# Tracing mutations in a minibinder against a Corynebacterium protein

The target is the H repeat-associated protein N-terminal domain-containing protein from Corynebacterium.

Target sequence: MTVVMQEQRVMISPDYVERCAAVIEKSGAHKMIDFYFRQDRGVGGRKSTGPTYSMLGVLTIGLALIGIRRVPSMAEIWRTLWTLDPAQQARLELDLSCGEGTYRAFAMWLTRRLEPLDSLPDAPARRVKK

Starting binder sequence: MKKEVKLKYVAAALSINGDDLESIKKEIDSVPDPEFKKELKEIFKEEAKKADEKGVDNKEKVKRINEKIKLYALKLFKKFLR

The two are predicted to dock like this:
Amino acid sequence: MTVVMQEQRVMISPDYVERCAAVIEKSGAHKMIDFYFRQDRGVGGRKSTGPTYSMLGVLTIGLALIGIRRVPSMAEIWRTLWTLDPAQQARLELDLSCGEGTYRAFAMWLTRRLEPLDSLPDAPARRVKK
Amino acid sequence: MKKEVKLKYVAAALSINGDDLESIKKEIDSVPDPEFKKELKEIFKEEAKKADEKGVDNKEKVKRINEKIKLYALKLFKKFLR
Repeated sequence: MTVVMQEQRVMISPDYVERCAAVIEKSGAHKMIDFYFRQDRGVGGRKSTGPTYSMLGVLTIGLALIGIRRVPSMAEIWRTLWTLDPAQQARLELDLSCGEGTYRAFAMWLTRRLEPLDSLPDAPARRVKK
Repeated sequence: MKKEVKLKYVAAALSINGDDLESIKKEIDSVPDPEFKKELKEIFKEEAKKADEKGVDNKEKVKRINEKIKLYALKLFKKFLR
């Protein structure tokens, strides 16, 4: 039985997801990203009509995919997030209850969240000479 | 052989969460990959030196080292998301 659905959709057990979530929470990595993002963005208004993603969710699923020998891509993380049940979503600070969202919106959201990582201080990042 | 090796770096770096300098050194020394271990040791030495120059206490030094290791992991993670 080589059913794509079994091999691609439900391959990560809830217990393993929880173990990965605990590692990310202990690391604080999700909070570091959120902190750097807030420094750039300012006040954000969240709307209840679309999905709410989280760095805790992204990093947890990314870590889990690495642990099962898969290369995490934005698409694979996105697909996996949408397989999570409501309890897992709450645990990972996700709100996907609206039932719909696009990969493009997720990819843009995540790219913006990770962008500050590229702006670590180097030589003169001053506004003048660049 | 290439991406899989670097992804192991991400997972290992995220798991280094020692509460004191000795614990972090021990976790780094336990890293089997010599190239990765070398990179982590460089991060440790560089951040410890910066912390000493600023005169912060050991508790703050530990936090800075842990945060830099996590930043290293996150930059690798971002690199592979392309």

All structures and outcomes here are computed rather than measured, with each verdict on binding drawn from a predicted interface.

## Trial 1: L74->F

The binder mutation L74->F makes the modelled interaction far weaker. L74, on the binder's fourth helix, rests against a hydrophobic patch formed by target A29, I33, L59 and L117. Phenylalanine keeps these neighbors and adds target M32, but binder K78 loses target L117 and binder L81 loses target S73. The rigid ring probably fits poorly enough to disturb packing farther along the helix. The starting design remains the incumbent.

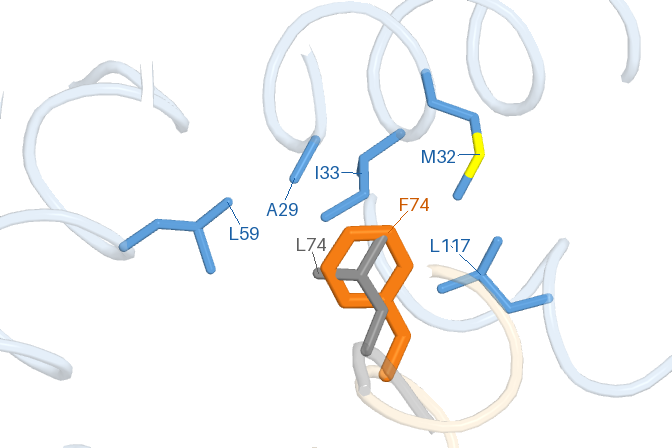
L74->F beside target A29, M32, I33, L59 and L117, with the old side chain gray, the new one orange and target residues blue. Throughout, dashed lines are the polar contacts of just the one model drawn; the discussion ignores those that don't recur across predictions.

## Trial 2: L7->A

With L7->A, computed binding goes up. On the binder's first helix, L7 touches target I66, V71 and P72, while alanine reaches only I66. Meanwhile, binder F80 gains contact with target P72, which suggests that the smaller side chain relieves crowding where the two binder helices meet the target. This design becomes the incumbent.

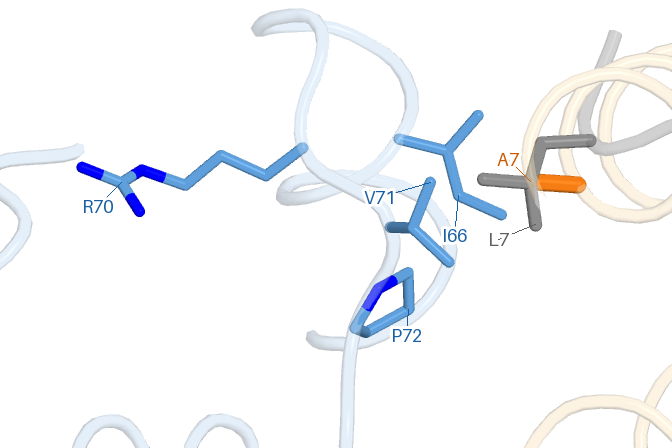
L7->A with target I66, R70, V71 and P72.

## Trial 3: N17->S

N17->S ranks worse than the incumbent. From a binder loop, N17 hydrogen-bonds to the backbone of target V23 and lies against target K26 and S27. Serine retains only the K26 contact, and binder E67 also leaves target M32. Although serine is polar, it seems too short to replace the asparagine amide. N17 stays.

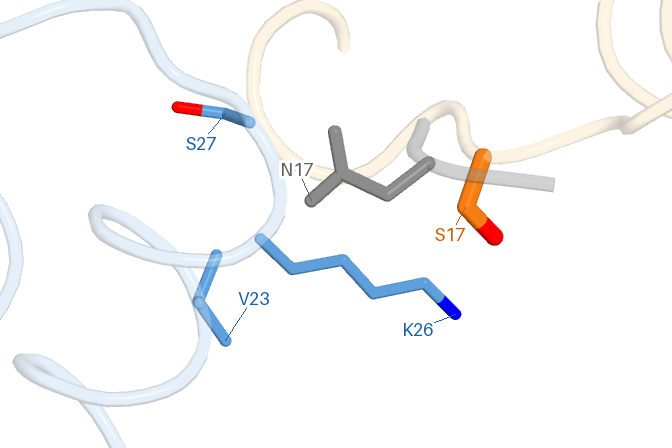
N17->S near target V23, K26 and S27.

## Trial 4: K70->Q

The predicted effect of K70->Q is strongly negative. Both side chains pack from the fourth helix against target S27 and M32, so the visible changes lie elsewhere. Binder N17 gains a hydrogen bond to the backbone of target K26, but binder D19 loses its salt bridge to that residue. Binder L74 and F77 also lose target L117 and I77, respectively. Lysine may help seat the whole helix, and it is retained.

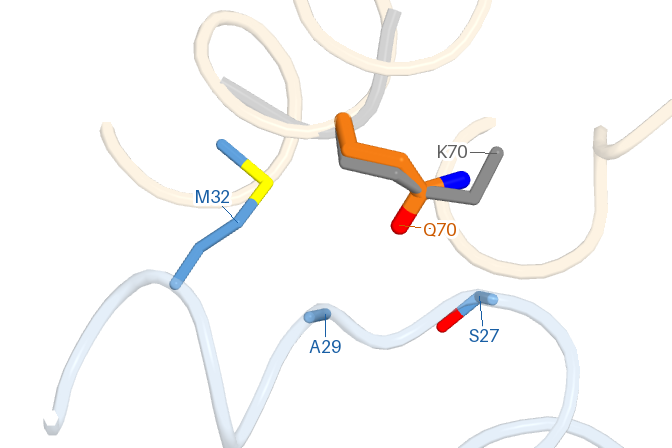
K70->Q alongside target S27, A29 and M32.

## Trial 5: D52->N

D52->N leaves computed binding about the same. Neither residue makes a lasting target contact from this spot on the third helix, so removing the negative charge apparently matters little. The incumbent keeps D52.

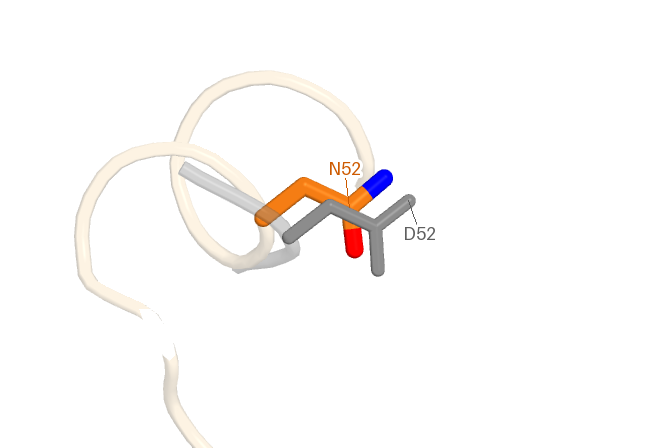
D52->N, with no target residue near enough to draw.

## Trial 6: K37->R

After K37->R, the ranking is essentially unchanged. This mutation preserves a positive charge on the third helix, where neither side chain engages the target consistently. It is not carried forward.

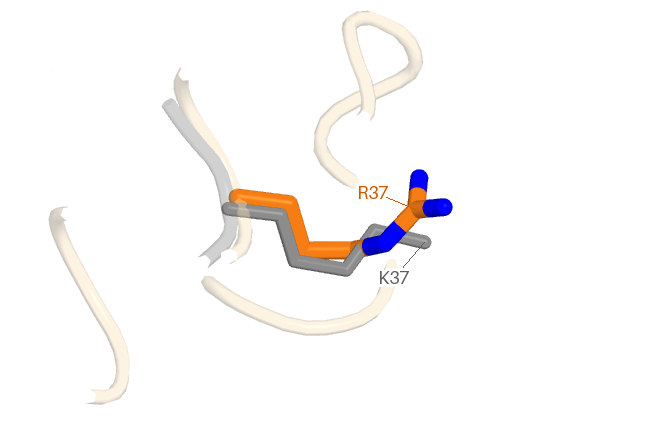
K37->R, with no target residue close enough to appear.

## Trial 7: K70->R

K70->R is computed to be highly unfavorable. Arginine keeps the contacts with target S27 and M32 and adds a hydrogen bond to the S27 backbone, while binder F77 picks up target G62. However, binder E4 loses target V71, binder N17 loses target S27, and the salt bridge from binder D19 to target K26 disappears again.

Positive charge alone is therefore not enough. Since glutamine also fares badly, the site may need lysine's slender shape, perhaps together with its charge. K70 stays.

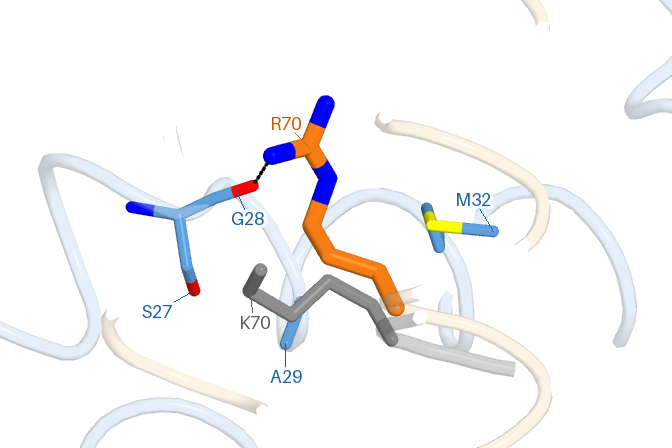
K70->R next to target S27, G28, A29 and M32.

## Trial 8: F80->A

Computed binding goes down with F80->A. Near the end of the fourth helix, F80 covers target V71 and P72, whereas alanine only grazes P72. Binder V10 gains contact with target I66, but binder D19 loses its salt bridge to target K26. A methyl group is probably too small to cover this nonpolar stretch of target loop, and the mutation is dropped.

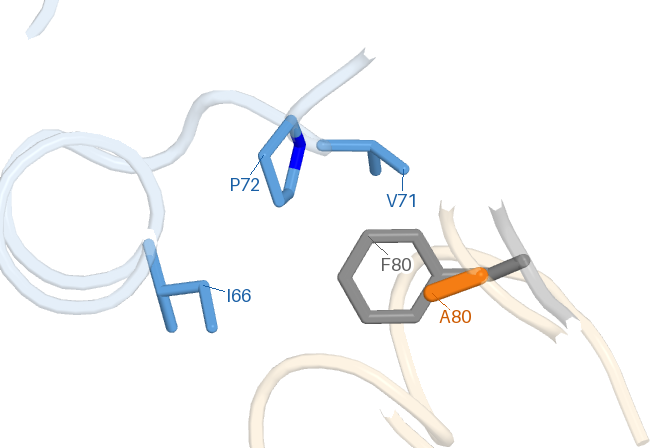
F80->A with target I66, V71 and P72.

## Trial 9: E67->I

E67->I has a roughly neutral predicted effect. On the fourth helix, E67 leans on target M32, while isoleucine only brushes M32 and target Y36. Binder N66 gains a hydrogen bond to the backbone of target S27, with no evident net benefit. A hydrophobic side chain seems to find little to bury here, and the incumbent stands.

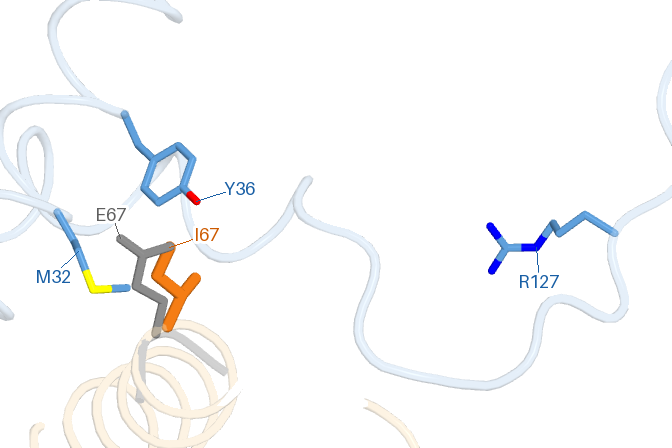
E67->I near target M32, Y36 and R127.

## Trial 10: F77->Y

The design carrying F77->Y ranks far worse. Binder F77, on the fourth helix, nestles among target V58, L59 and I77. Tyrosine hydrogen-bonds to the V58 backbone but keeps only the packing against L59. In addition, binder L74 loses target L117 and binder E4 loses target V71. Accommodating a hydroxyl in this hydrophobic site likely costs more than the new bond repays, so F77 is kept.

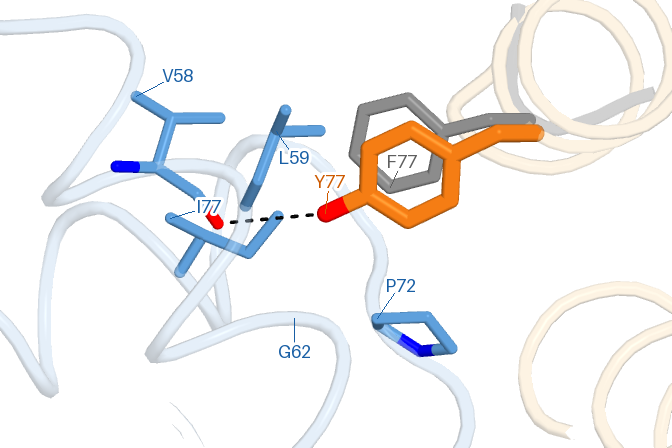
F77->Y among target V58, L59, G62, P72 and I77.

## Trial 11: F80->L

With F80->L, the modelled interaction gets stronger. Leucine preserves the packing on target V71 and P72 that alanine gave up. Binder V10 gains target I66, but that also happened with alanine, so it cannot be the whole explanation. Leucine may be large enough to cover the loop while fitting more easily than a ring. The new incumbent carries both L7->A and F80->L.

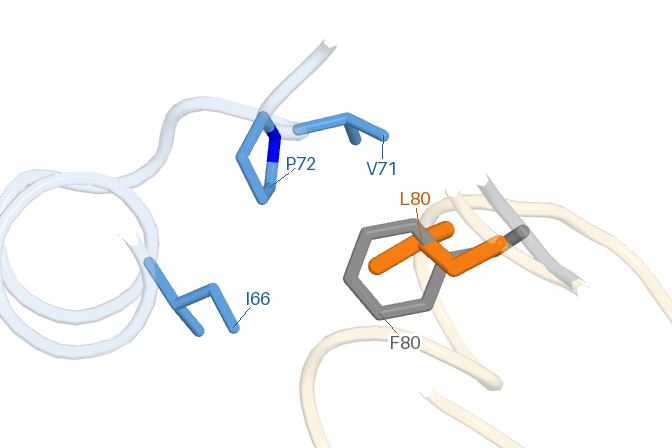
F80->L beside target I66, V71 and P72.

## Trial 12: E4->S

Computed binding holds about level with E4->S. Early in the first helix, E4 lies against target V71, which the shorter serine hardly reaches. This peripheral contact appears to contribute little, and the mutation is not adopted.

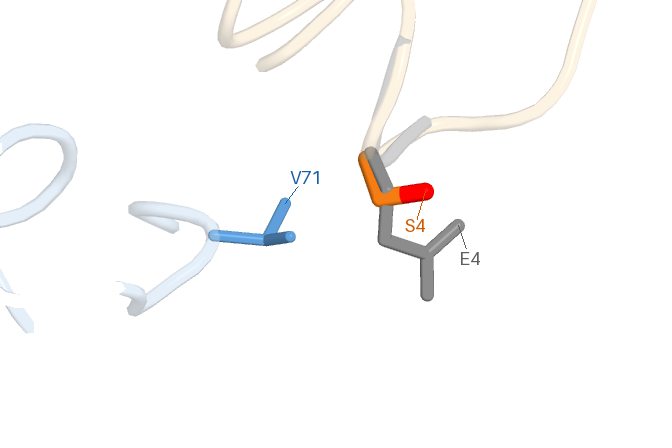
E4->S next to target V71.

## Trial 13: E47->A

E47->A ranks about the same as the incumbent. Neither residue holds a target contact from the third helix. Elsewhere, binder N66 gains a hydrogen bond to the backbone of target S27, while binder K75 loses its packing and backbone hydrogen bond with target L120. These shifts may offset each other or simply be minor. E47 remains.

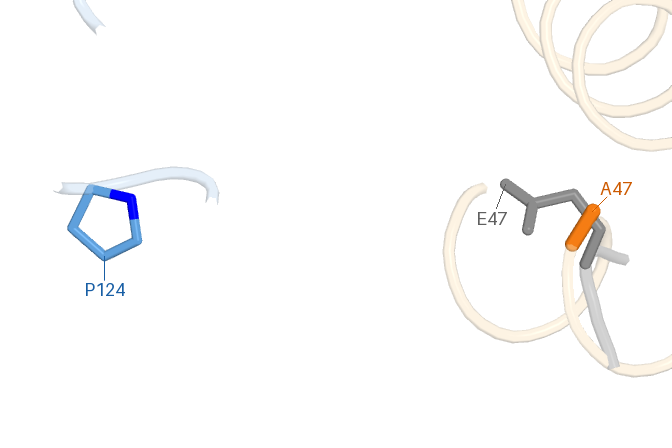
E47->A with target P124.

## Trial 14: L74->E

L74->E sends computed binding sharply down. Glutamate keeps none of leucine's contacts with target A29, I33, L59 and L117, and the binder shifts position. Binder N17 and K75 lose their hydrogen bonds to the backbones of target V23 and L120, and binder D19 loses its salt bridge to target K26.

Burying a carboxylate among hydrophobic residues is costly, which probably drives the rearrangement. Together with the phenylalanine result, this suggests that both shape and nonpolar character matter here. L74 is retained.

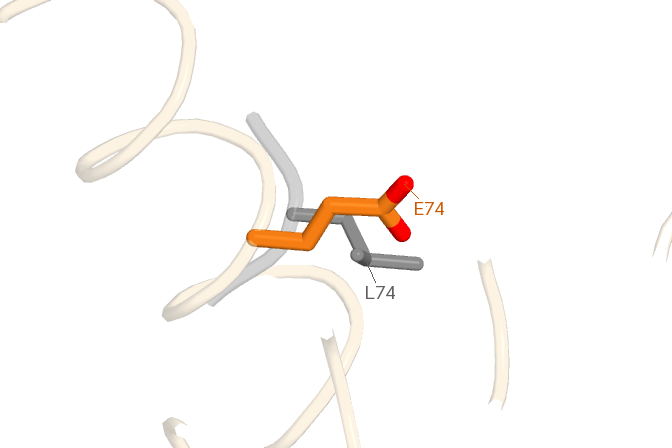
L74->E, with the old binder overlaid on the new pose and no target residue near enough to draw.

## Trial 15: N58->K

The modelled interaction is little changed by N58->K. Neither side chain on this part of the fourth helix has a persistent target partner. Binder K75 again loses its hydrogen bond to the backbone of target L120, hinting that this bond is dispensable. The incumbent keeps N58.

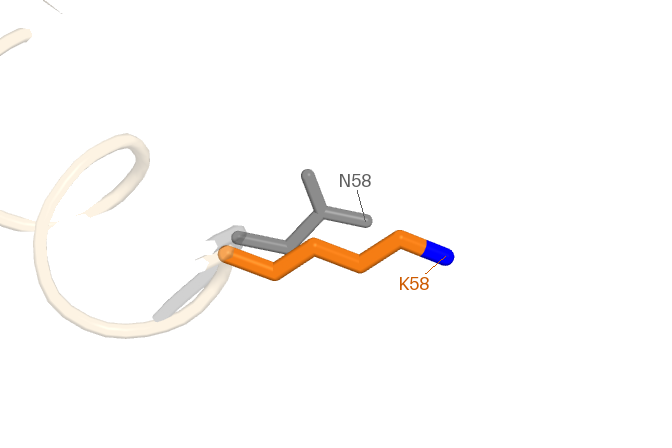
N58->K, with no target residue within drawing range.

## Trial 16: K75->V

K75->V makes no clear difference to the ranking. From the fourth helix, K75 packs on target L117 and L120, hydrogen-bonds to the backbones of target L120 and P121, and forms a salt bridge with target D122. Valine keeps only a glancing contact with L117. The contacts do not explain why so much can be lost so cheaply, though polar interactions at an exposed edge often yield little because water competes for them. K75 stays.

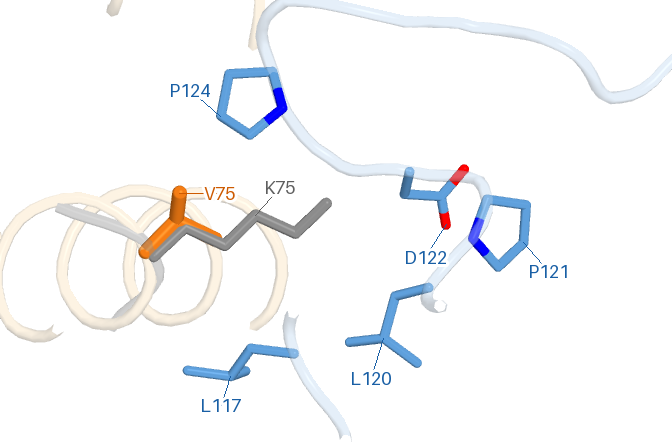
K75->V alongside target L117, L120, P121, D122 and P124.

## The best design and what the target wants

The best design is the one from trial 11. It differs from the start by L7->A and F80->L, and ranks far better, with a confidently predicted interface.

Final binder sequence: MKKEVKAKYVAAALSINGDDLESIKKEIDSVPDPEFKKELKEIFKEEAKKADEKGVDNKEKVKRINEKIKLYALKLFKKLLR

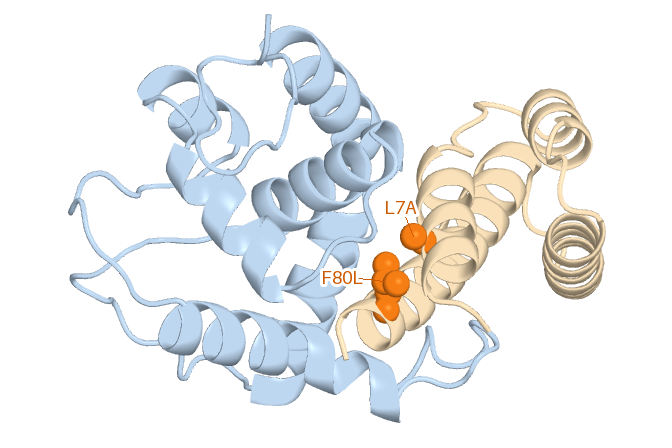
The final complex, with the target pale blue, the binder pale orange and the side chains that differ from the start as orange spheres.

The predictions favor a closely fitted, hydrophobic face on the binder's fourth helix. Leucine suits binder position 74, against target A29, I33, L59 and L117, and phenylalanine suits position 77, against target V58, L59 and I77. Beside target I66, V71 and P72, the preferred binder pair is a small alanine at 7 and a medium-sized leucine at 80.

Among polar binder residues, the predictions favor lysine at 70, against target S27 and M32, and asparagine at 17, which reaches the backbone of target V23. Binder D19, L71, K78 and L81 also contact the target, but their importance is untested. The mutations tried at binder positions 4, 37, 47, 52, 58, 67 and 75 have little predicted effect.

The predictions argue against a ring or negative charge at 74, a hydroxyl on the ring at 77, glutamine or arginine at 70, and cutting back to serine at 17 or alanine at 80. Above all, they discourage trading away the fit of the existing interface for one extra contact or hydrogen bond.